The target is a GyrI-like small molecule binding domain-containing protein from Reichenbachiella.

Target sequence: MEKINLIKEYPAYYKANGNPVEIEVEQINCLTISGIGAPDGASFQNSIGALYAVAYTVKKYSTSDQRDFVVPKLEAFWWVEEGLVFEETPQEDWHWQLMIRMPEFVTNDPVDQAVEEVIKKKQIVLANEVQLKPIHEGKSVQVLHKGSYDEEGPSINKIMEYMKINGLQMNGHHHEIYISDPTKTPEEKLKTIIRYAVK

Starting binder sequence: QFFMFNPNEKNVDLFLMYLKAKRIFNDPSLSDSEKRRKLREYVQIVEDILKTVTDPELRKQKEMFRKYMQDLLAQ

Predicted structure:
Amino acid sequence: MEKINLIKEYPAYYKANGNPVEIEVEQINCLTISGIGAPDGASFQNSIGALYAVAYTVKKYSTSDQRDFVVPKLEAFWWVEEGLVFEETPQEDWHWQLMIRMPEFVTNDPVDQAVEEVIKKKQIVLANEVQLKPIHEGKSVQVLHKGSYDEEGPSINKIMEYMKINGLQMNGHHHEIYISDPTKTPEEKLKTIIRYAVK
Amino acid sequence: QFFMFNPNEKNVDLFLMYLKAKRIFNDPSLSDSEKRRKLREYVQIVEDILKTVTDPELRKQKEMFRKYMQDLLAQ
Repeated sequence: MEKINLIKEYPAYYKANGNPVEIEVEQINCLTISGIGAPDGASFQNSIGALYAVAYTVKKYSTSDQRDFVVPKLEAFWWVEEGLVFEETPQEDWHWQLMIRMPEFVTNDPVDQAVEEVIKKKQIVLANEVQLKPIHEGKSVQVLHKGSYDEEGPSINKIMEYMKINGLQMNGHHHEIYISDPTKTPEEKLKTIIRYAVK
Repeated sequence: QFFMFNPNEKNVDLFLMYLKAKRIFNDPSLSDSEKRRKLREYVQIVEDILKTVTDPELRKQKEMFRKYMQDLLAQ
């Protein structure tokens, strides 16, 4: 039985270069959970836990139906309140939507079942906030950031300059796709895709 | 702190246990003795779950989790 691996099936989605490029991002379905708080805070970390608990429970059901898949990379949208900028906003006030892309065959029924099981068996009540949602960025500009998360400024500036030169405006939130696992990858070798929907 | 993006099917349960241990340690409604008891229980659960694990990476992660718990209990 062959595992479905979205990373291998959709290389354009999961690969980027050090220079900004324009891409068209198709509609995808993601397990999502949203909140407010610093990346090192309890809300963010517990939300990642709830998200993965549901994702691997859905995977367990899919394996039983002979449709196993690889759980792909963690993603996040990030934003701050209207009128503010990230640099002037305490991290505890940062908004985020965490996401894990699902194969098309994953529907609401197995997700709802997984949420119930995670609450009952793992006692993770926060799983009740996990939803399967369509996400459609459409026309976007992205760049590969290589290095620590604190060093993203230059990579973001490359995207902003690309948008200015090409007459493009933001049409969505700051998006990160965490290609590398920071617990296994030296900081200087971390890879993160930074993406913005544009218009 | 020990923080894991992209856990795999082999280590996702350990990741969830780490997060629960962190919640217990930071729970202001628990006394120190209650925190210590709950944390020791989770160390035992990790030991029981991973008794049959032969994967070197999971063994390393178990050791890191055990050390993390010992450090919390030492505070």

All structures and effects described here come from computed models of the complex, not from measurements.

## Variant 1: N8→L

Binder N8 lies in the loop before helix 1, and its contacts are unknown because the starting binder cannot be placed reliably on the target. With leucine there, the design is predicted to bind worse. Its placement is still uncertain, so no contact explains the cost of trading an amide for a hydrophobic side chain. The starting binder remains the parent sequence.

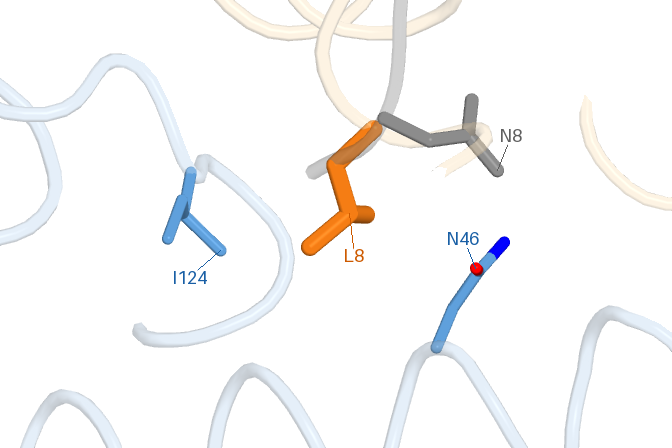
N8→L near target N46 and I124, with the old binder laid onto the new pose; the old side chain is gray, the new one orange and target residues blue. In every panel, a dashed line is a polar contact in that particular model; the text counts only contacts that most of the models share.

## Variant 2: F5→Y + P7→L

These mutations add a hydroxyl to the binder's F5 ring and remove the backbone constraint of P7, two loop residues with no assignable partners. The pair is predicted to be harmless but brings no gain, and it is not kept.

This variant does settle into a defined pose. Y5 rests against target L74, Y149, Y178 and P182, while L7 meets target Y52 and makes a backbone hydrogen bond to target Y56. Plausible contacts alone evidently do not make a better design.

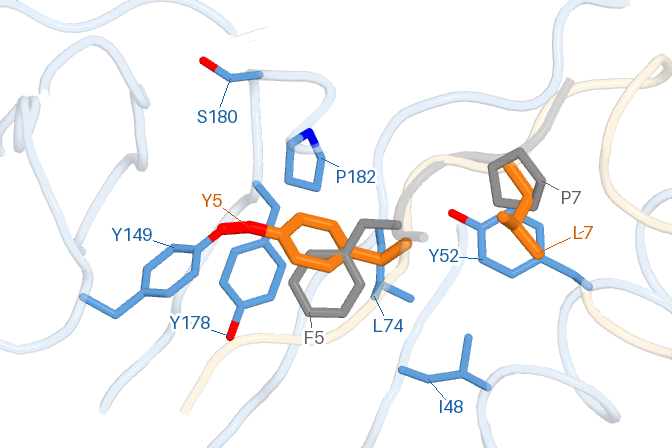
F5→Y + P7→L among target I48, Y52, L74, Y149, Y178 and P182.

## Variant 3: V12→F + F15→A

In binder helix 1, position 12 gains an aromatic ring and position 15 loses one; neither has reliable contacts in the parent sequence. The variant is predicted to bind worse and is dropped. It has no dependable pose, and the cost of added bulk cannot be separated from that of the lost ring.

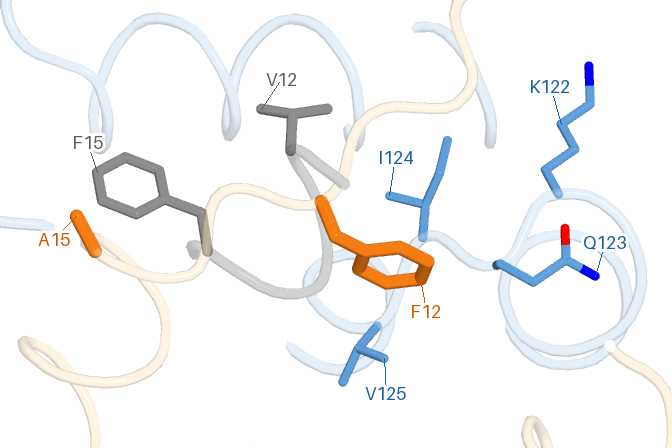
V12→F + F15→A near target K122, Q123, I124 and V125, with the old binder laid onto the new pose.

## Variant 4: D13→Y

Binder D13, an acidic helix 1 residue whose partners are likewise unresolved, becomes a large, neutral aromatic. The mutation is predicted to be harmful, so D13 stays. Loss of the charge may matter, but the complex is too uncertain to show how.

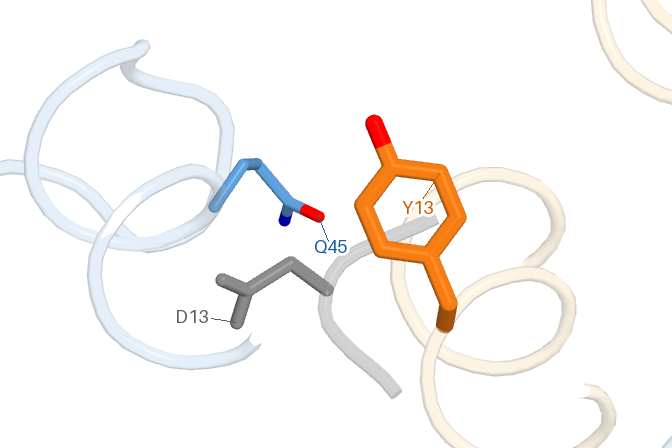
D13→Y near target Q45, with the old binder laid onto the new pose.

## Variant 5: N11→E + L39→V

This variant adds a negative charge to binder helix 1 and shortens a hydrophobic side chain in helix 2, at positions with no established contacts. It is predicted to bind far better and becomes the parent sequence.

The binder now has a well-defined pose, in which E11 forms a salt bridge with target K184 and V39 makes no consistent contact with the target. The charge pair is the likelier cause, since it could fasten the start of helix 1 to a target loop. Neither mutation is tested alone, however, and V39 could act through the binder's own fold.

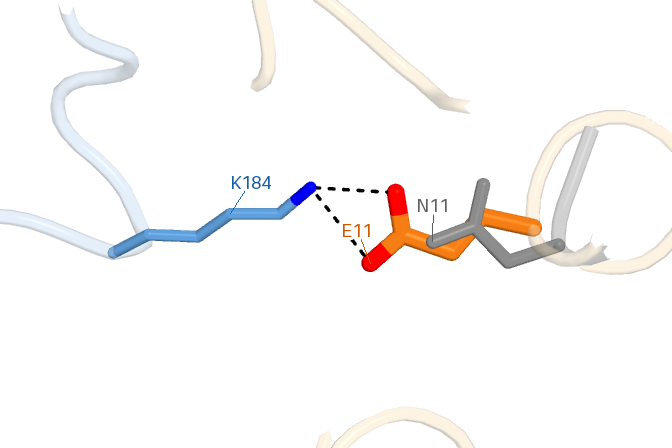
N11→E with target K184.

## Variant 6: F5→I

In the new parent sequence, binder F5 sits in a hydrophobic pocket formed by target F44, I48, L74, Y149, Y178 and P182, with backbone hydrogen bonds to target Y52 and D181. Isoleucine is predicted to be harmless, with no advantage, and F5 is retained.

I5 keeps both hydrogen bonds and touches target I48, Y178, D181 and P182, while binder F3 shifts from target D40 to P39. The preserved backbone bonds and partial filling of the pocket probably make up for the missing ring.

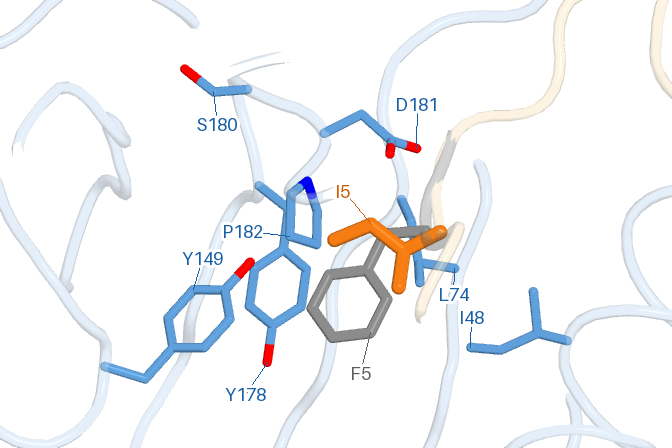
F5→I among target I48, L74, Y149, Y178, D181 and P182.

## Variant 7: N8→Y

Binder N8 only grazes target Y56 and K184. Replacing it with tyrosine gives a design predicted to bind far worse, which is set aside. The binder adopts a different pose, with Y8 against target G49. A bulky ring may be incompatible with the loop's earlier arrangement, so a lightly contacting position is not necessarily free to change.

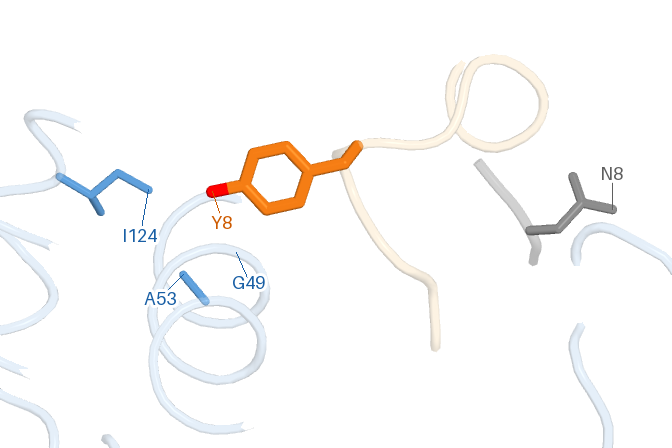
N8→Y near target G49, A53 and I124, with the old binder laid onto the new pose.

## Variant 8: L19→I + R23→H

Along binder helix 1, L19 leans on target Q45 and R23 hydrogen-bonds to target N46. Changing both is predicted to be very harmful, and the parent sequence stands.

I19 now meets target N46, and H23 has no lasting partner. In the binder's loop, M4, N6 and E9 lose their packing against target T183, D181 and K59 respectively, although F3 gains target P39. The lost hydrogen bond and a β-branched residue less suited to a helix could both contribute, but their shares are unknown.

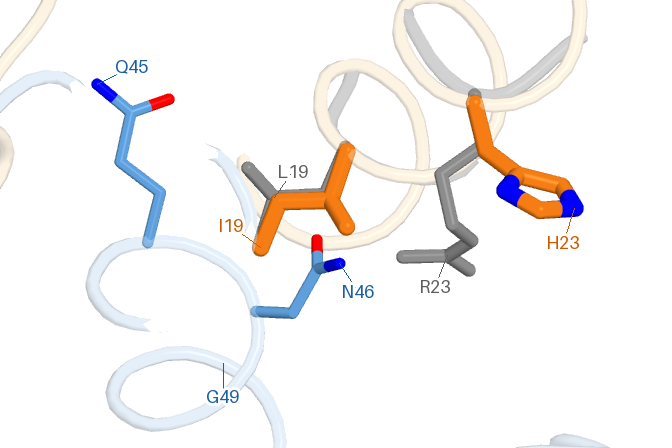
L19→I + R23→H beside target Q45, N46 and G49.

## Variant 9: R23→E

Here binder R23, the hydrogen-bond partner of target N46, changes alone and reverses its charge. The result is predicted to bind worse and is not carried forward. E23 makes no stable target contact, and a new one between binder M64 and target T183 does not compensate. Losing the bond to N46 is the simplest explanation, though charge may also play a part.

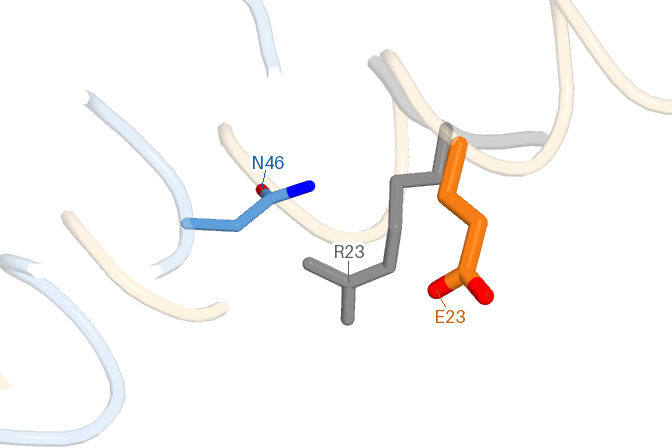
R23→E beside target N46.

## Variant 10: R23→N

The same binder arginine, bonded to target N46, now gives way to a short, neutral amide. This mutation is predicted to be helpful and joins the parent sequence.

N23 keeps the hydrogen bond to target N46 that both histidine and glutamate lose. Two amides can pair as donor and acceptor, and asparagine probably gives up less flexibility than a long arginine to make the bond.

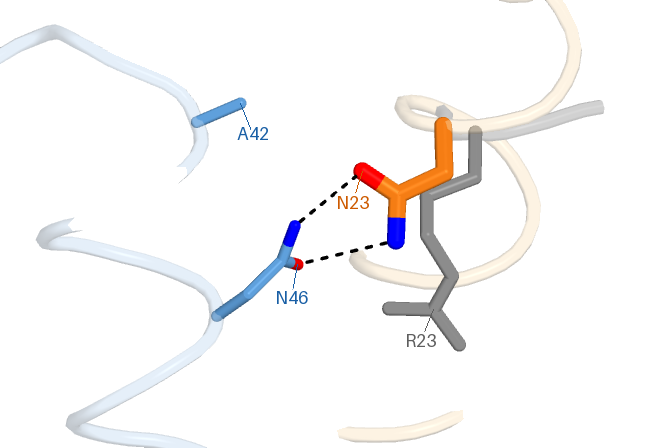
R23→N beside target A42 and N46.

## Variant 11: L19→P

Proline replaces binder L19, which lies against target Q45 from within helix 1. The variant is predicted to bind far worse, so leucine stays. The binder can no longer be placed with confidence. Proline lacks the backbone NH needed for helical hydrogen bonding, so it probably distorts the helix as well as removing leucine's packing.

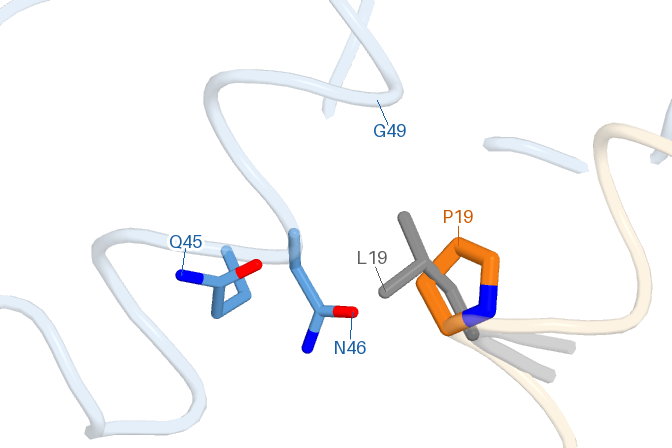
L19→P near target Q45, N46 and G49, with the variant laid onto the earlier design's pose.

## Variant 12: F3→L

Binder F3, in the N-terminal loop, touches target D40 and P182. With leucine, the design is predicted to bind about equally well, and the parent sequence is unchanged. L3 holds on to target P182 and exchanges D40 for Q45, which suggests that hydrophobic contact with the proline does not require an aromatic ring.

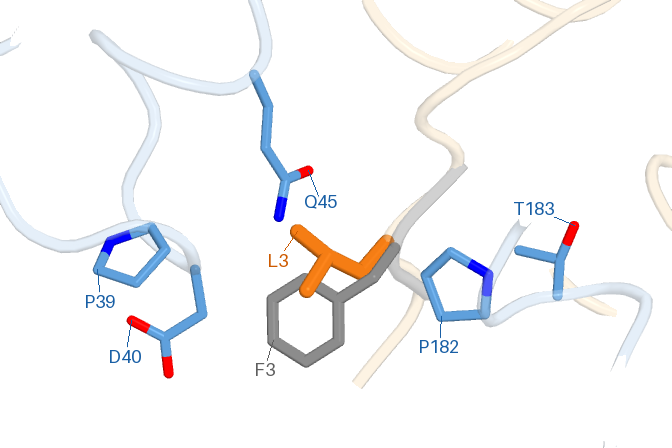
F3→L among target P39, D40, Q45, P182 and T183.

## Variant 13: F2→M

Binder F2, whose ring rests on target T183, becomes a flexible, unbranched methionine. The variant is predicted to bind better and takes over as the parent sequence.

M2 still contacts target T183, and binder F3 and M4 both gain backbone hydrogen bonds to that residue. The slimmer side chain may let the neighboring backbone lie closer to the target, so the benefit seems to arise next to the mutation.

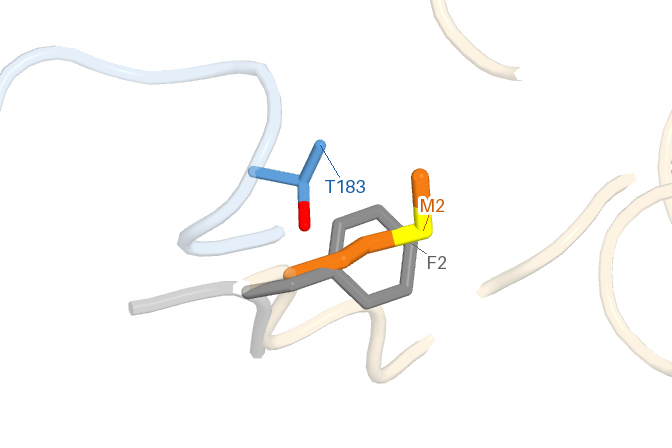
F2→M with target T183.

## Variant 14: N6→T

Binder loop residue N6 hydrogen-bonds to target Y52 and to the backbone of target L74 and Y178. It also packs against target K73 and D181, with a backbone hydrogen bond to the latter. Threonine in its place is predicted to be harmful and is not adopted.

T6 merely touches target Y52 and L74. Binder M4 gains contacts with target F44, Y149 and Y178, but F3 leaves target P182, and both lose their backbone bonds to target T183. A single hydroxyl apparently cannot replace the amide's bonding network, which may hold the whole loop in position.

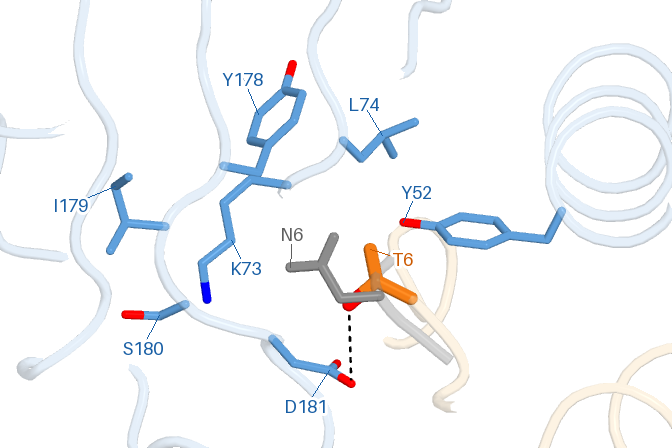
N6→T among target Y52, K73, L74, Y178 and D181.

## Variant 15: N8→D

Binder N8, in faint contact with target Y56 and K184, is exchanged for an acid of nearly the same shape. The design is predicted to bind worse, and N8 is kept.

D8 brushes only target Y56. Binder M2, F3 and M4 lose their hold on target T183, while new contacts link M2 to target Q45, F3 to target P39 and N6 to target Y52. Since leucine, tyrosine and aspartate all fare worse, asparagine probably helps shape the loop; its own contacts do not explain the preference.

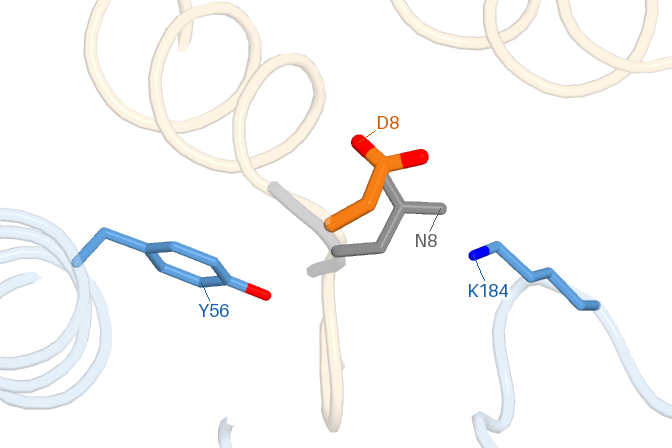
N8→D near target Y56 and K184.

## The resulting design

The best design carries F2→M + N11→E + R23→N + L39→V. It has a confidently modelled interface and is predicted to bind far better than the starting binder.

Final binder sequence: QMFMFNPNEKEVDLFLMYLKAKNIFNDPSLSDSEKRRKVREYVQIVEDILKTVTDPELRKQKEMFRKYMQDLLAQ

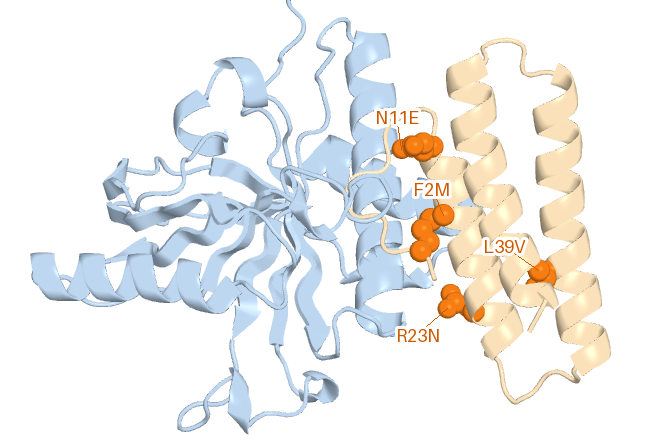
The whole final complex, with the target pale blue, the binder pale orange and side chains that differ from the start as orange spheres.

## What this target wants from a binder

The predictions favor an N-terminal loop that combines hydrophobic packing with hydrogen bonds. Binder position 5 suits a hydrophobic side chain in the pocket around target I48, Y178 and P182, with phenylalanine and isoleucine about equal. Position 3 accepts phenylalanine or leucine, and methionine is preferred to phenylalanine at position 2, beside target T183. Asparagine is favored at position 6 for its bonding network and at position 8, probably for loop shape.

Along helix 1, the predictions favor glutamate at position 11 opposite target K184, although it is tested only together with V39, and asparagine at position 23 opposite target N46. Between them lies a hydrophobic face: V12 on target Y52 and Y56, F15 on target I48, L16 on target G49, A53 and I124, and L19 on target Q45. Binder D13 forms a salt bridge with target K122 in the final model, which may explain the cost of replacing it. Binder K20 and K22 add hydrogen bonds, but like L16 they are never varied.

The changes to avoid, by these predictions, are replacing the loop asparagines at binder positions 6 and 8, putting proline within helix 1, removing the acid at position 13 and losing the hydrogen bond to target N46. V12→F + F15→A and L19→I + R23→H are also disfavored, with the evidence applying to each pair as a whole.